Nanobody substitutions at a HigA family antidote protein

A proline near the end of a helix is the landmark of this site on the target, a HigA family addiction module antidote protein from Maricaulaceae (the sequence may cover only one domain). Nonpolar side chains lie beside it, with glutamates on one flank and a lysine-bearing loop on the other. The binder is a 123-residue nanobody. All structures and binding effects described here are computed, and however reasonable they look, none has been measured.

Target sequence: MTHIPATDGMIGLLVHPGEYLKEEYLRPLGLKNRHVADALKISASNLSRFLAGKQAVSIELAVRLGKAFGTSAQFWLNLQQAYDIASLRQSRWAEIEAEVDSVTS

Starting nanobody: QVQLVETGGGLVQAGGSLRLSCVASGGTSGIKVMGWFRQAPGKERDFVAGIILSNGNTYYQDSVKGRFTISRDNAKNTVYLQMNSLKPEDTAVYYCKAYVRLSSGSRSYYEVWGRGTLVTVSS

This is the structural model for those sequences.
């Protein structure tokens, strides 16, 4: 198998969507950041922050990425959500569950 | 390990066409992306076109969009660059590149370059 299974398997292996863009598109294709920022119609500074994991995928950015790289916008939003869930599981997930009471029991 | 050989370069008049070929050999199963770059005299090597082999998606530098087409022959480990409506500013040495992952799911990779093929477009 050439990939990780599709279920919740992304939670344990997730990287920021910016790192995903860098490692799965920019590096393999050999694209320079300046040319990518121009294609996306965003500032080089915004792209740099996104690639460094300092900025989340907004809906607008997801649309731009989808058009530029031939994906859906939803693909990038899903990566962001999976990253956010994984981050919470490594920090406050258990704490939050412990402080919340079940309404049904 | 992967080796790349480009052919198809030559001299052509402006408005003409050329087709470059890049044949990959060796352990080609790890190749994930192939592409074309070019280097004009005194300039840096610049991206021209790329193809992701798993899904066939193609990418082009803006200056060649609509004139150049990257494609592949699945049976022969060969990638082509069809260059139409050529201009003097397309004159360069054209290099084929392969991005090769060492194993599935690995972040370890290496890149391979061909030796290049010269394209000269006269006015």
């Amino acid at each position: 198998m050439t990939h990780i299974p599709a279920t919740d398997g992304m939670i344990g292996l997730l990287v920021h969507p910016g790192e995903y863009l860098k490692e799965e598109y920019l590096r393999p294709l050999g694209l320079k950041n300046r040319h990518v920022a121009d294609a996306l119609k965003i500032s080089a500074s915004n792209l740099s922050r996104f690639l460094a994991g300092k900025q989340a995928v907004s809906i607008e950015l997801a649309v731009r990425l989808g058009k530029a790289f031939g994906t859906s916008a939803q693909f990038w939003l899903n990566l962001q959500q999976a990253y956010d869930i994984a981050s919470l599981r490594q920090s406050r997930w258990a704490e939050i569950e412990a402080e919340v009471d079940s309404v049904t029991s | 390990q992967v080796q790349l050989v480009e052919t198809g370069g030559g001299l052509v008049q402006a408005g003409g066409s050329l087709r470059l070929s890049c044949v990959a050999s060796g352990g080609t199963s790890g190749i994930k992306v192939m592409g074309w770059f070019r280097q004009a005299p005194g300039k840096e090597r610049d991206f021209v076109a790329g193809i992701i082999l798993s899904n066939g998606n193609t990418y082009y530098q803006d200056s060649v969009k609509g004139r150049f087409t990257i494609s592949r022959d699945n049976a022969k480990n060969t990638v082509y660059l069809q260059m139409n409506s050529l201009k003097p500013e397309d004159t360069a040495v054209y290099y084929c590149k392969a991005y090769v992952r060492l194993s599935s799911g690995s972040r370890s990779y290496y890149e391979v370059w061909g030796r290049g093929t010269l394209v000269t477009v006269s006015s």

Residues are numbered sequentially along each chain, not by an antibody scheme. In the starting model, the target's proline, Pro28, is contacted by nanobody Val33 in CDR1 and by Lys97 and Tyr99 in CDR3. Framework residues Phe37 and Phe47 rest on target Gly30 and Leu31, while Glu44 and Asp46 pair with target Lys32. Each variant is made from, and compared with, the best design so far, called the baseline.

Variant 1. With Ile52Leu in CDR2 and Tyr99Phe and Tyr109Thr in CDR3, predicted affinity falls sharply. In the baseline, Ile52 rests against target Tyr25, Tyr99 lies on target Arg27 and Pro28, and Tyr109 both packs against and hydrogen-bonds to Arg27. The variant cannot be placed reliably on the target, so its new contacts are unknown. Three contacting residues change at once, and the loss cannot be assigned to any one of them.

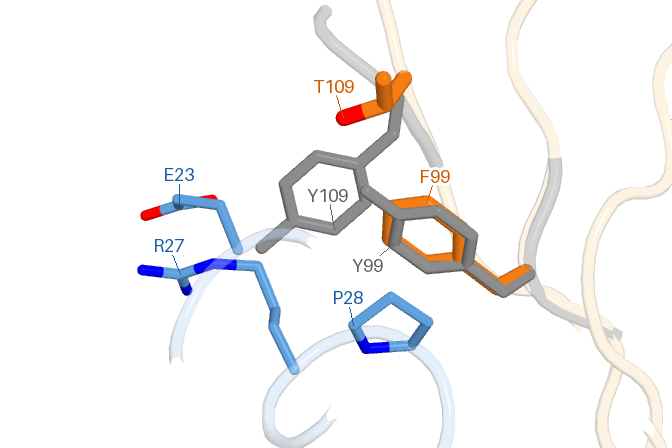
Tyr99Phe and Tyr109Thr, overlaid on the baseline pose near target Glu23, Arg27 and Pro28, with old side chains in gray, new ones in orange and target residues in blue. These views use one predicted model apiece and draw its polar contacts as dashes; the text goes by what most predictions agree on, which may be fewer bonds.

Variant 2. Arg101His, alone in CDR3, brings a large fall in predicted affinity. Arg101 donates a hydrogen bond to the backbone of target Glu23 and forms a salt bridge with target Glu24. Histidine is shorter and mostly uncharged at neutral pH, so it probably cannot serve this acidic part of the helix in the same way. The model finds no dependable binding arrangement.

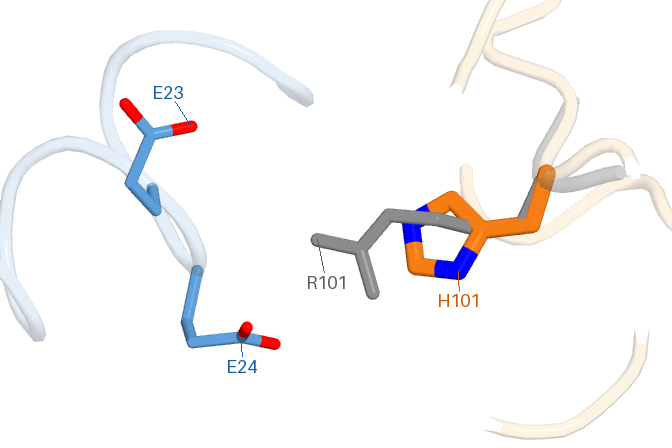
Arg101His, overlaid on the baseline pose beside target Glu23 and Glu24.

Variant 3. Tyr99Arg and Ser104Val are combined in CDR3, and predicted affinity falls steeply. The first exchanges the ring lying on target Arg27 and Pro28 for a flexible cation, which may be unwelcome next to another arginine. The second alters a residue with no lasting target contact. No credible complex emerges, and the two effects cannot be separated.

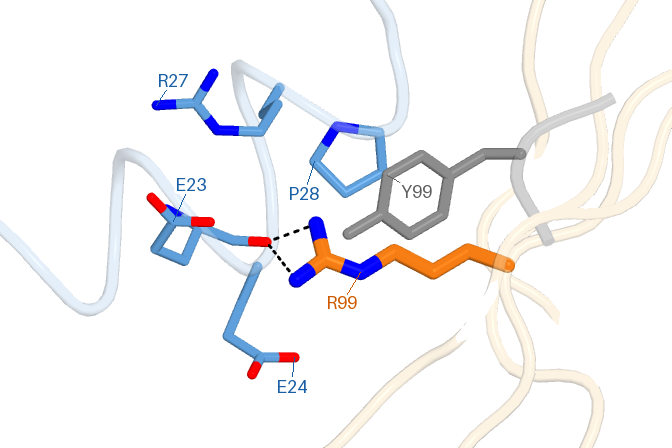
Tyr99Arg with target Glu23, Glu24, Arg27 and Pro28.

Variant 4. For Asn57Phe in CDR2 together with Tyr99Leu, predicted affinity falls far below the baseline. Asn57 only grazes target Phe69 and Gly70, and a phenyl ring there needs more room. Leucine keeps position 99 nonpolar but lacks a flat face to lay on Arg27 and Pro28. Either could be responsible, and the placement of the variant is too uncertain to decide.

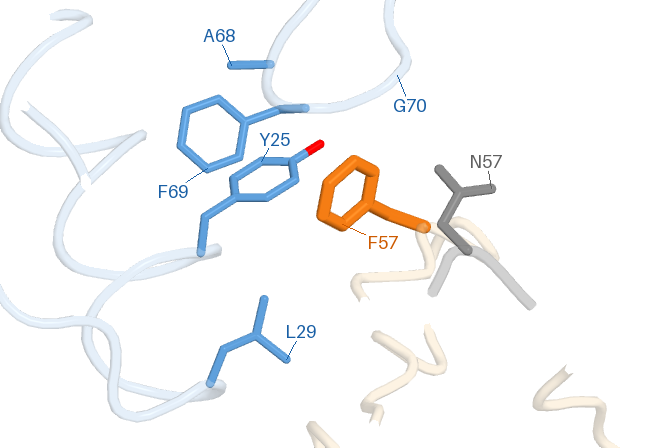
Asn57Phe near target Tyr25, Leu29, Phe69 and Gly70.

Variant 5. The CDR3 substitutions Arg101Ser, Ser104Trp and Arg107Gly make predicted affinity fall heavily. They remove two salt-bridging side chains, Arg101 at target Glu24 and Arg107 at target Glu19, and add a bulky ring at a position without steady contacts. Losing positive charge opposite an acidic surface is a plausible cause, although no trustworthy model of the complex is available to test it.

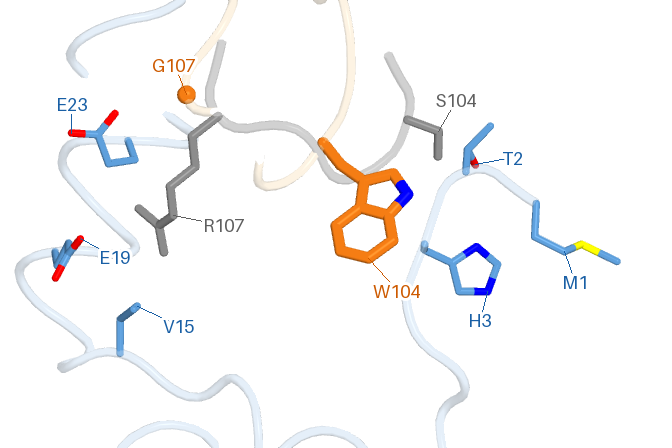
Ser104Trp and Arg107Gly, overlaid on the baseline pose near the target's N-terminal residues, Glu19 and Glu23.

Variant 6. When Arg101Gln, Ser104Arg and Glu111Arg are introduced into CDR3, the fall in predicted affinity is large. Glutamine can donate a hydrogen bond but cannot replace the salt bridge to target Glu24. Glu111 lightly brushes target Arg27, so reversing its charge could bring two cations together. The binding mode is unresolved, which leaves these explanations, and the role of position 104, open.

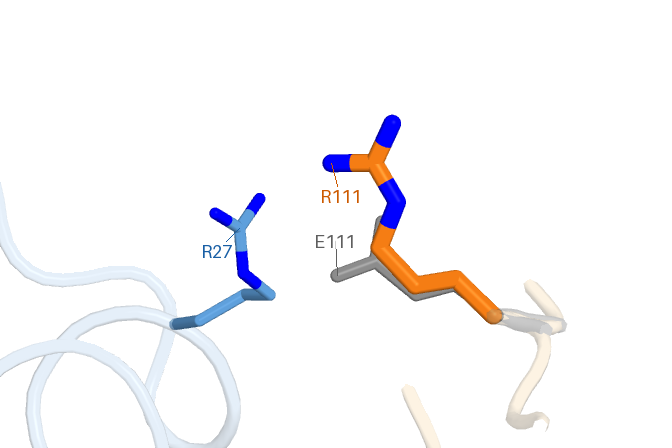
Glu111Arg, overlaid on the baseline pose next to target Arg27.

Variant 7. Ser104Arg is tested by itself, and predicted affinity falls sharply. Ser104 has no persistent partner on the target and the variant yields no reliable complex, so contacts do not explain the result. An effect on the shape of CDR3 is one possibility. This substitution could alone account for variant 6, and it calls for caution in reading variants 3 and 5, which also change Ser104.

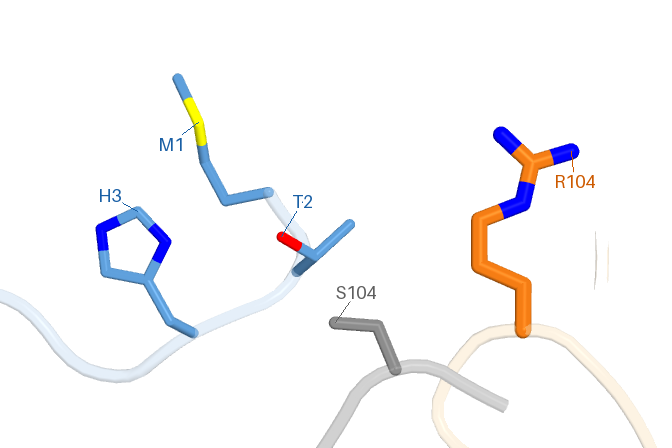
Ser104Arg, overlaid on the baseline pose near target Met1, Thr2 and His3.

Variant 8. Lys97Ser, Ser104Ile and Gly105Leu, all in CDR3, produce a steep fall in predicted affinity. Lys97 hydrogen-bonds to the backbone of target Pro28, which serine is probably too short to reach. The other two positions have no steady target contact, but larger side chains there may restrict the loop. With no well-defined pose and three changes, the cause is undetermined, and the starting design remains the baseline.

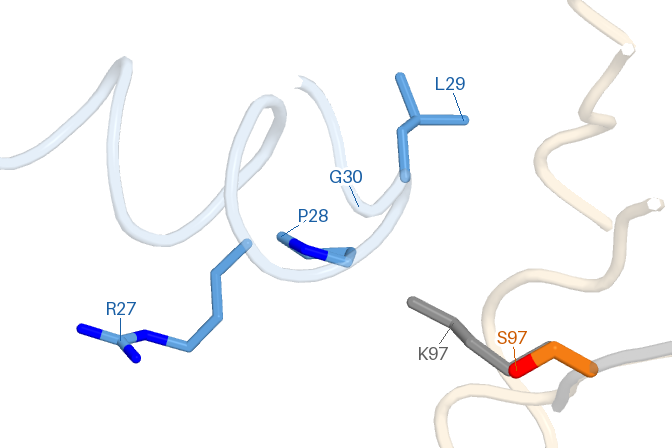
Lys97Ser, overlaid on the baseline pose beside target Arg27, Pro28, Leu29 and Gly30.

Variant 9. With Ile52Leu and Lys97Arg, predicted affinity rises. Where Lys97 bonds only to the backbone of target Pro28, Arg97 bonds to that of both Arg27 and Pro28. Carbonyl groups near the end of a helix often lack partners, and a guanidinium group can serve two at once. Position 52 meanwhile shifts its packing from target Tyr25 to Leu29. The gain comes despite the loss of the salt bridges from Arg101 to target Glu24 and from Arg107 to target Glu19. Neither substitution is isolated, so the credit belongs to the pair, and both enter the baseline.

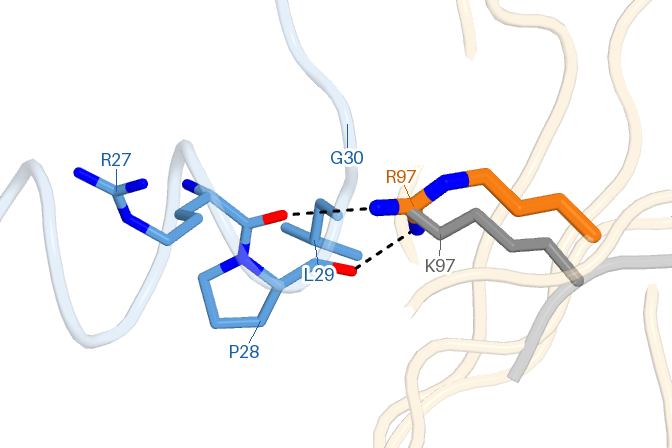
Lys97Arg with target Arg27, Pro28, Leu29 and Gly30.

Variant 10. Asn55Leu in CDR2 leaves predicted affinity essentially unchanged. Neither side chain holds a contact with the target, so the added nonpolar surface apparently has nothing to bury against. The substitution is not retained.

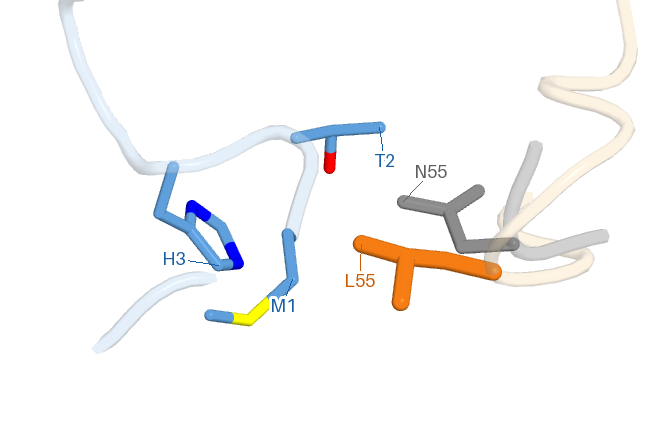
Asn55Leu with target Met1, Thr2 and His3.

Variant 11. Gly30Ser in the nanobody's CDR1 joins Tyr99Phe and Tyr109Thr, and predicted affinity rises. Phe99 covers target Arg27 and Pro28 as the tyrosine does, suggesting that the ring matters more than the hydroxyl. Tyr109 has no steady contact in the current baseline, whereas Thr109 hydrogen-bonds to Arg27. The salt bridge from Arg101 to target Glu24 also returns. Nanobody position 30 engages the target neither before nor after, and the individual contributions are unknown. All three are carried forward. The design now contains every substitution of variant 1, plus Arg97 and Ser30, which shows how strongly a predicted effect can depend on the surrounding sequence.

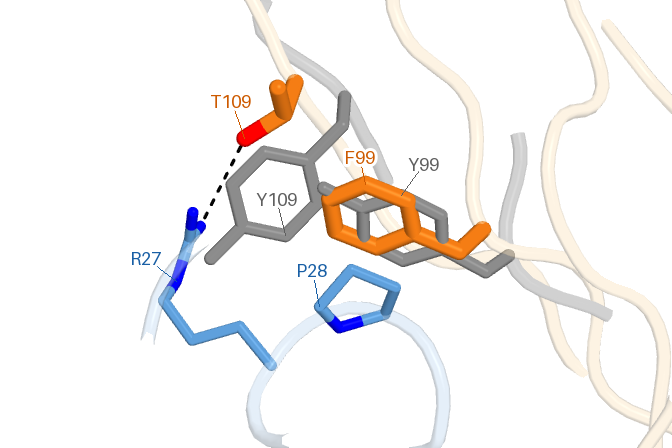
Tyr99Phe and Tyr109Thr against target Arg27 and Pro28.

Variant 12. Predicted affinity falls with Arg107Ser. Arg107 no longer has a stable target contact in this baseline, and serine makes none either, so direct contacts give no explanation. Longer-range attraction to the target's glutamates, or an influence on the loop, may be involved. Arg107 stays.

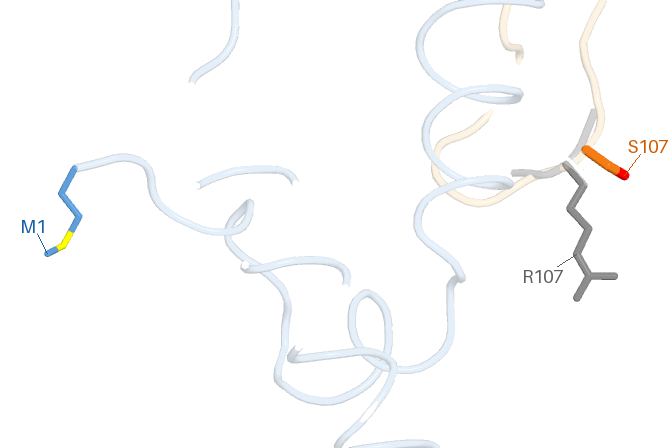
Arg107Ser near target Met1.

Variant 13. Phe99Tyr paired with Arg101Pro gives a large fall in predicted affinity. Tyrosine packs on target Arg27 and Pro28 in earlier baselines, which makes the proline the likelier cause, though it is not tested alone. Proline can neither donate the hydrogen bond to the backbone of target Glu23 nor pair with Glu24, and it constrains the CDR3 backbone. The variant has no convincing bound arrangement.

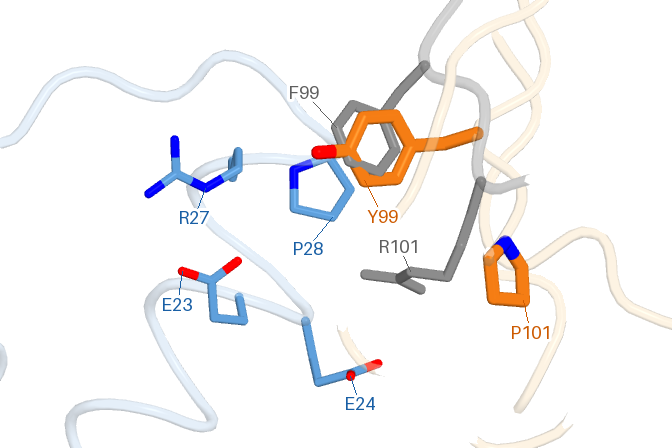
Phe99Tyr and Arg101Pro with target Glu23, Glu24, Arg27 and Pro28.

Variant 14. On the single substitution Leu52Phe, predicted affinity rises. In the current baseline Leu52 merely skims target Tyr25, whereas Phe52 packs against both Pro28 and Leu29. Framework Phe47 also gains contact with Leu29. The larger, flat side chain seems to cover this nonpolar patch more completely, placing a second ring on the proline alongside Phe99. This variant becomes the baseline.

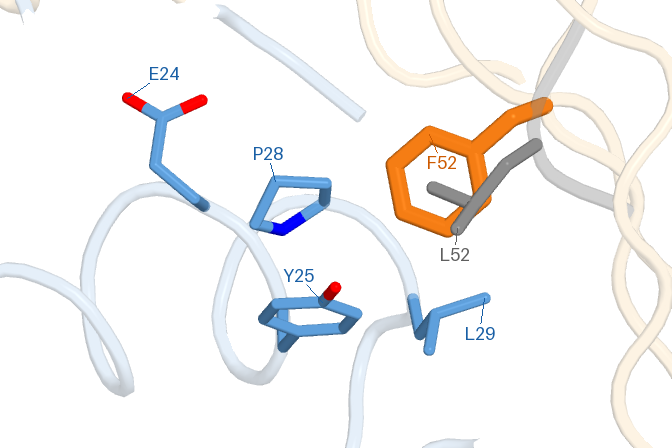
Leu52Phe with target Glu24, Tyr25, Pro28 and Leu29.

Variant 15. After Ser54Asn in CDR2 and Ser106Phe in CDR3, predicted affinity stays about level. Position 54 remains without a steady contact. Ser106 only just reaches target Glu23 and Arg27, while Phe106 packs against Glu23 and Glu24. The extra contact brings no evident benefit, perhaps because charged glutamates are poor partners for a phenyl ring. Neither substitution is kept.

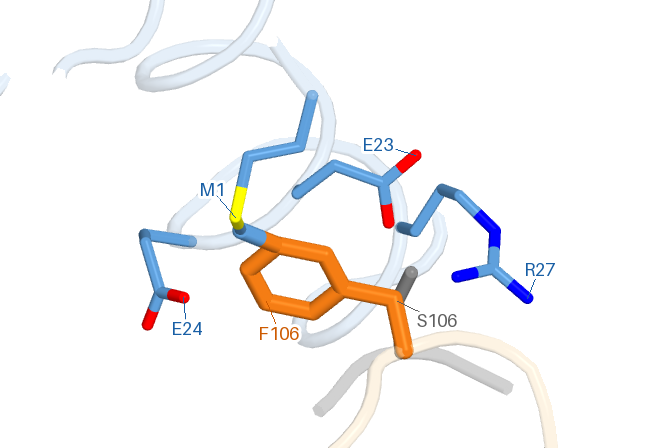
Ser106Phe near target Glu23, Glu24 and Arg27.

Variant 16. Arg97Leu is the only change, and predicted affinity falls steeply. A leucine side chain cannot make the hydrogen bonds that Arg97 gives to the backbone of target Arg27 and Pro28, and the model no longer settles on a reliable complex. Taken with the lysine, serine and arginine designs, this suggests that position 97 needs a long, positively charged hydrogen-bond donor.

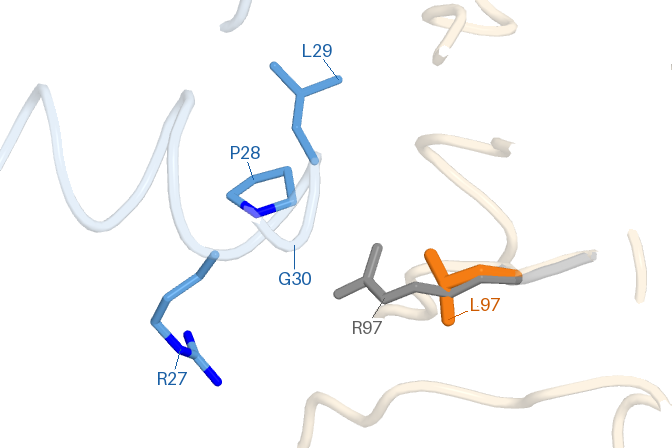
Arg97Leu, overlaid on the baseline pose beside target Arg27, Pro28, Leu29 and Gly30.

Variant 17. With Phe99Ile, predicted affinity falls by a wide margin. Phe99 lies across target Arg27 and Pro28, and aromatic faces generally pack well against both arginine and proline. Isoleucine is also hydrophobic but is branched and has no such face, and its complex cannot be modelled with confidence. The result implies that hydrophobicity alone is insufficient here, consistent with the leucine and arginine of variants 4 and 3.

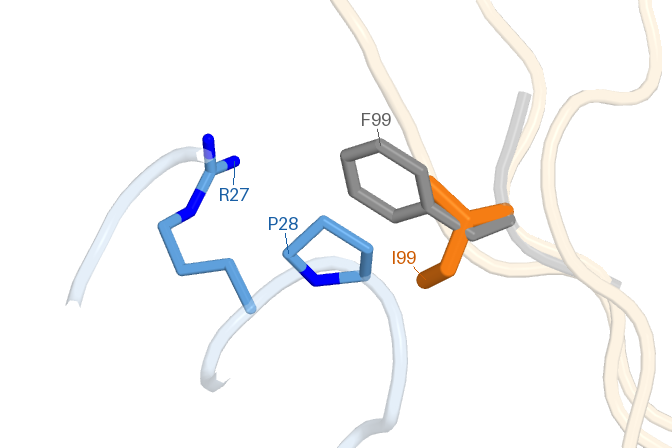
Phe99Ile, overlaid on the baseline pose next to target Arg27 and Pro28.

The best design overall is variant 14, which differs from the start by Gly30Ser, Ile52Phe, Lys97Arg, Tyr99Phe and Tyr109Thr. Its predicted affinity is far higher than that of the starting nanobody, and its interface is modelled with confidence.

Final nanobody: QVQLVETGGGLVQAGGSLRLSCVASGGTSSIKVMGWFRQAPGKERDFVAGIFLSNGNTYYQDSVKGRFTISRDNAKNTVYLQMNSLKPEDTAVYYCRAFVRLSSGSRSTYEVWGRGTLVTVSS

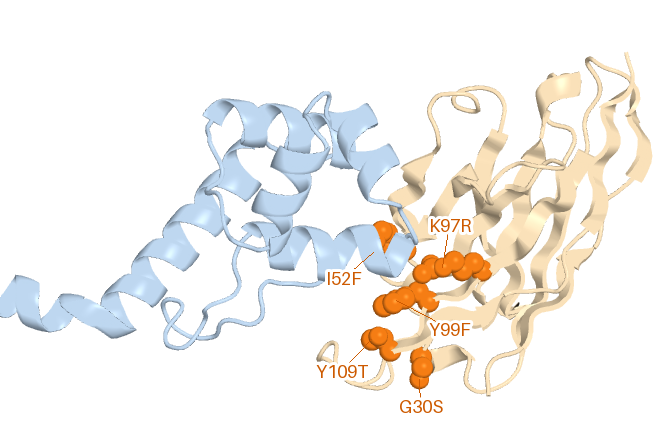
The whole final complex, with the target in pale blue, the nanobody in pale orange and the side chains that differ from the start as orange spheres.

The predictions favor a binder that encloses target Arg27, Pro28 and Leu29. Nanobody position 99 calls for an aromatic ring over Arg27 and Pro28, and position 52 does best with phenylalanine against Pro28 and Leu29. Position 97 needs a long cationic donor for the target backbone, with arginine bonding to two residues there. Arg101 is the preferred partner for target Glu23 and Glu24, and Thr109 supplies a hydrogen bond to Arg27.

Around this core lie contacts from positions that are never varied, so their needs are untested. Nanobody Val33, Phe37, Phe47 and Tyr59 together cover target Tyr25, Pro28, Leu29, Gly30, Leu31 and Phe69. Glu44 forms salt bridges with target Lys32 and Arg34, and the backbone of Arg45 hydrogen-bonds to Lys32.

The predictions disfavor a non-aromatic residue at 99, a short or nonpolar one at 97, and any of the tested replacements for Arg101. They also favor keeping Ser104 and Arg107, although neither has a steady contact in the final model. Added hydrophobic bulk brings no predicted gain at 55, where it has no partner, or at 106, where it meets glutamates.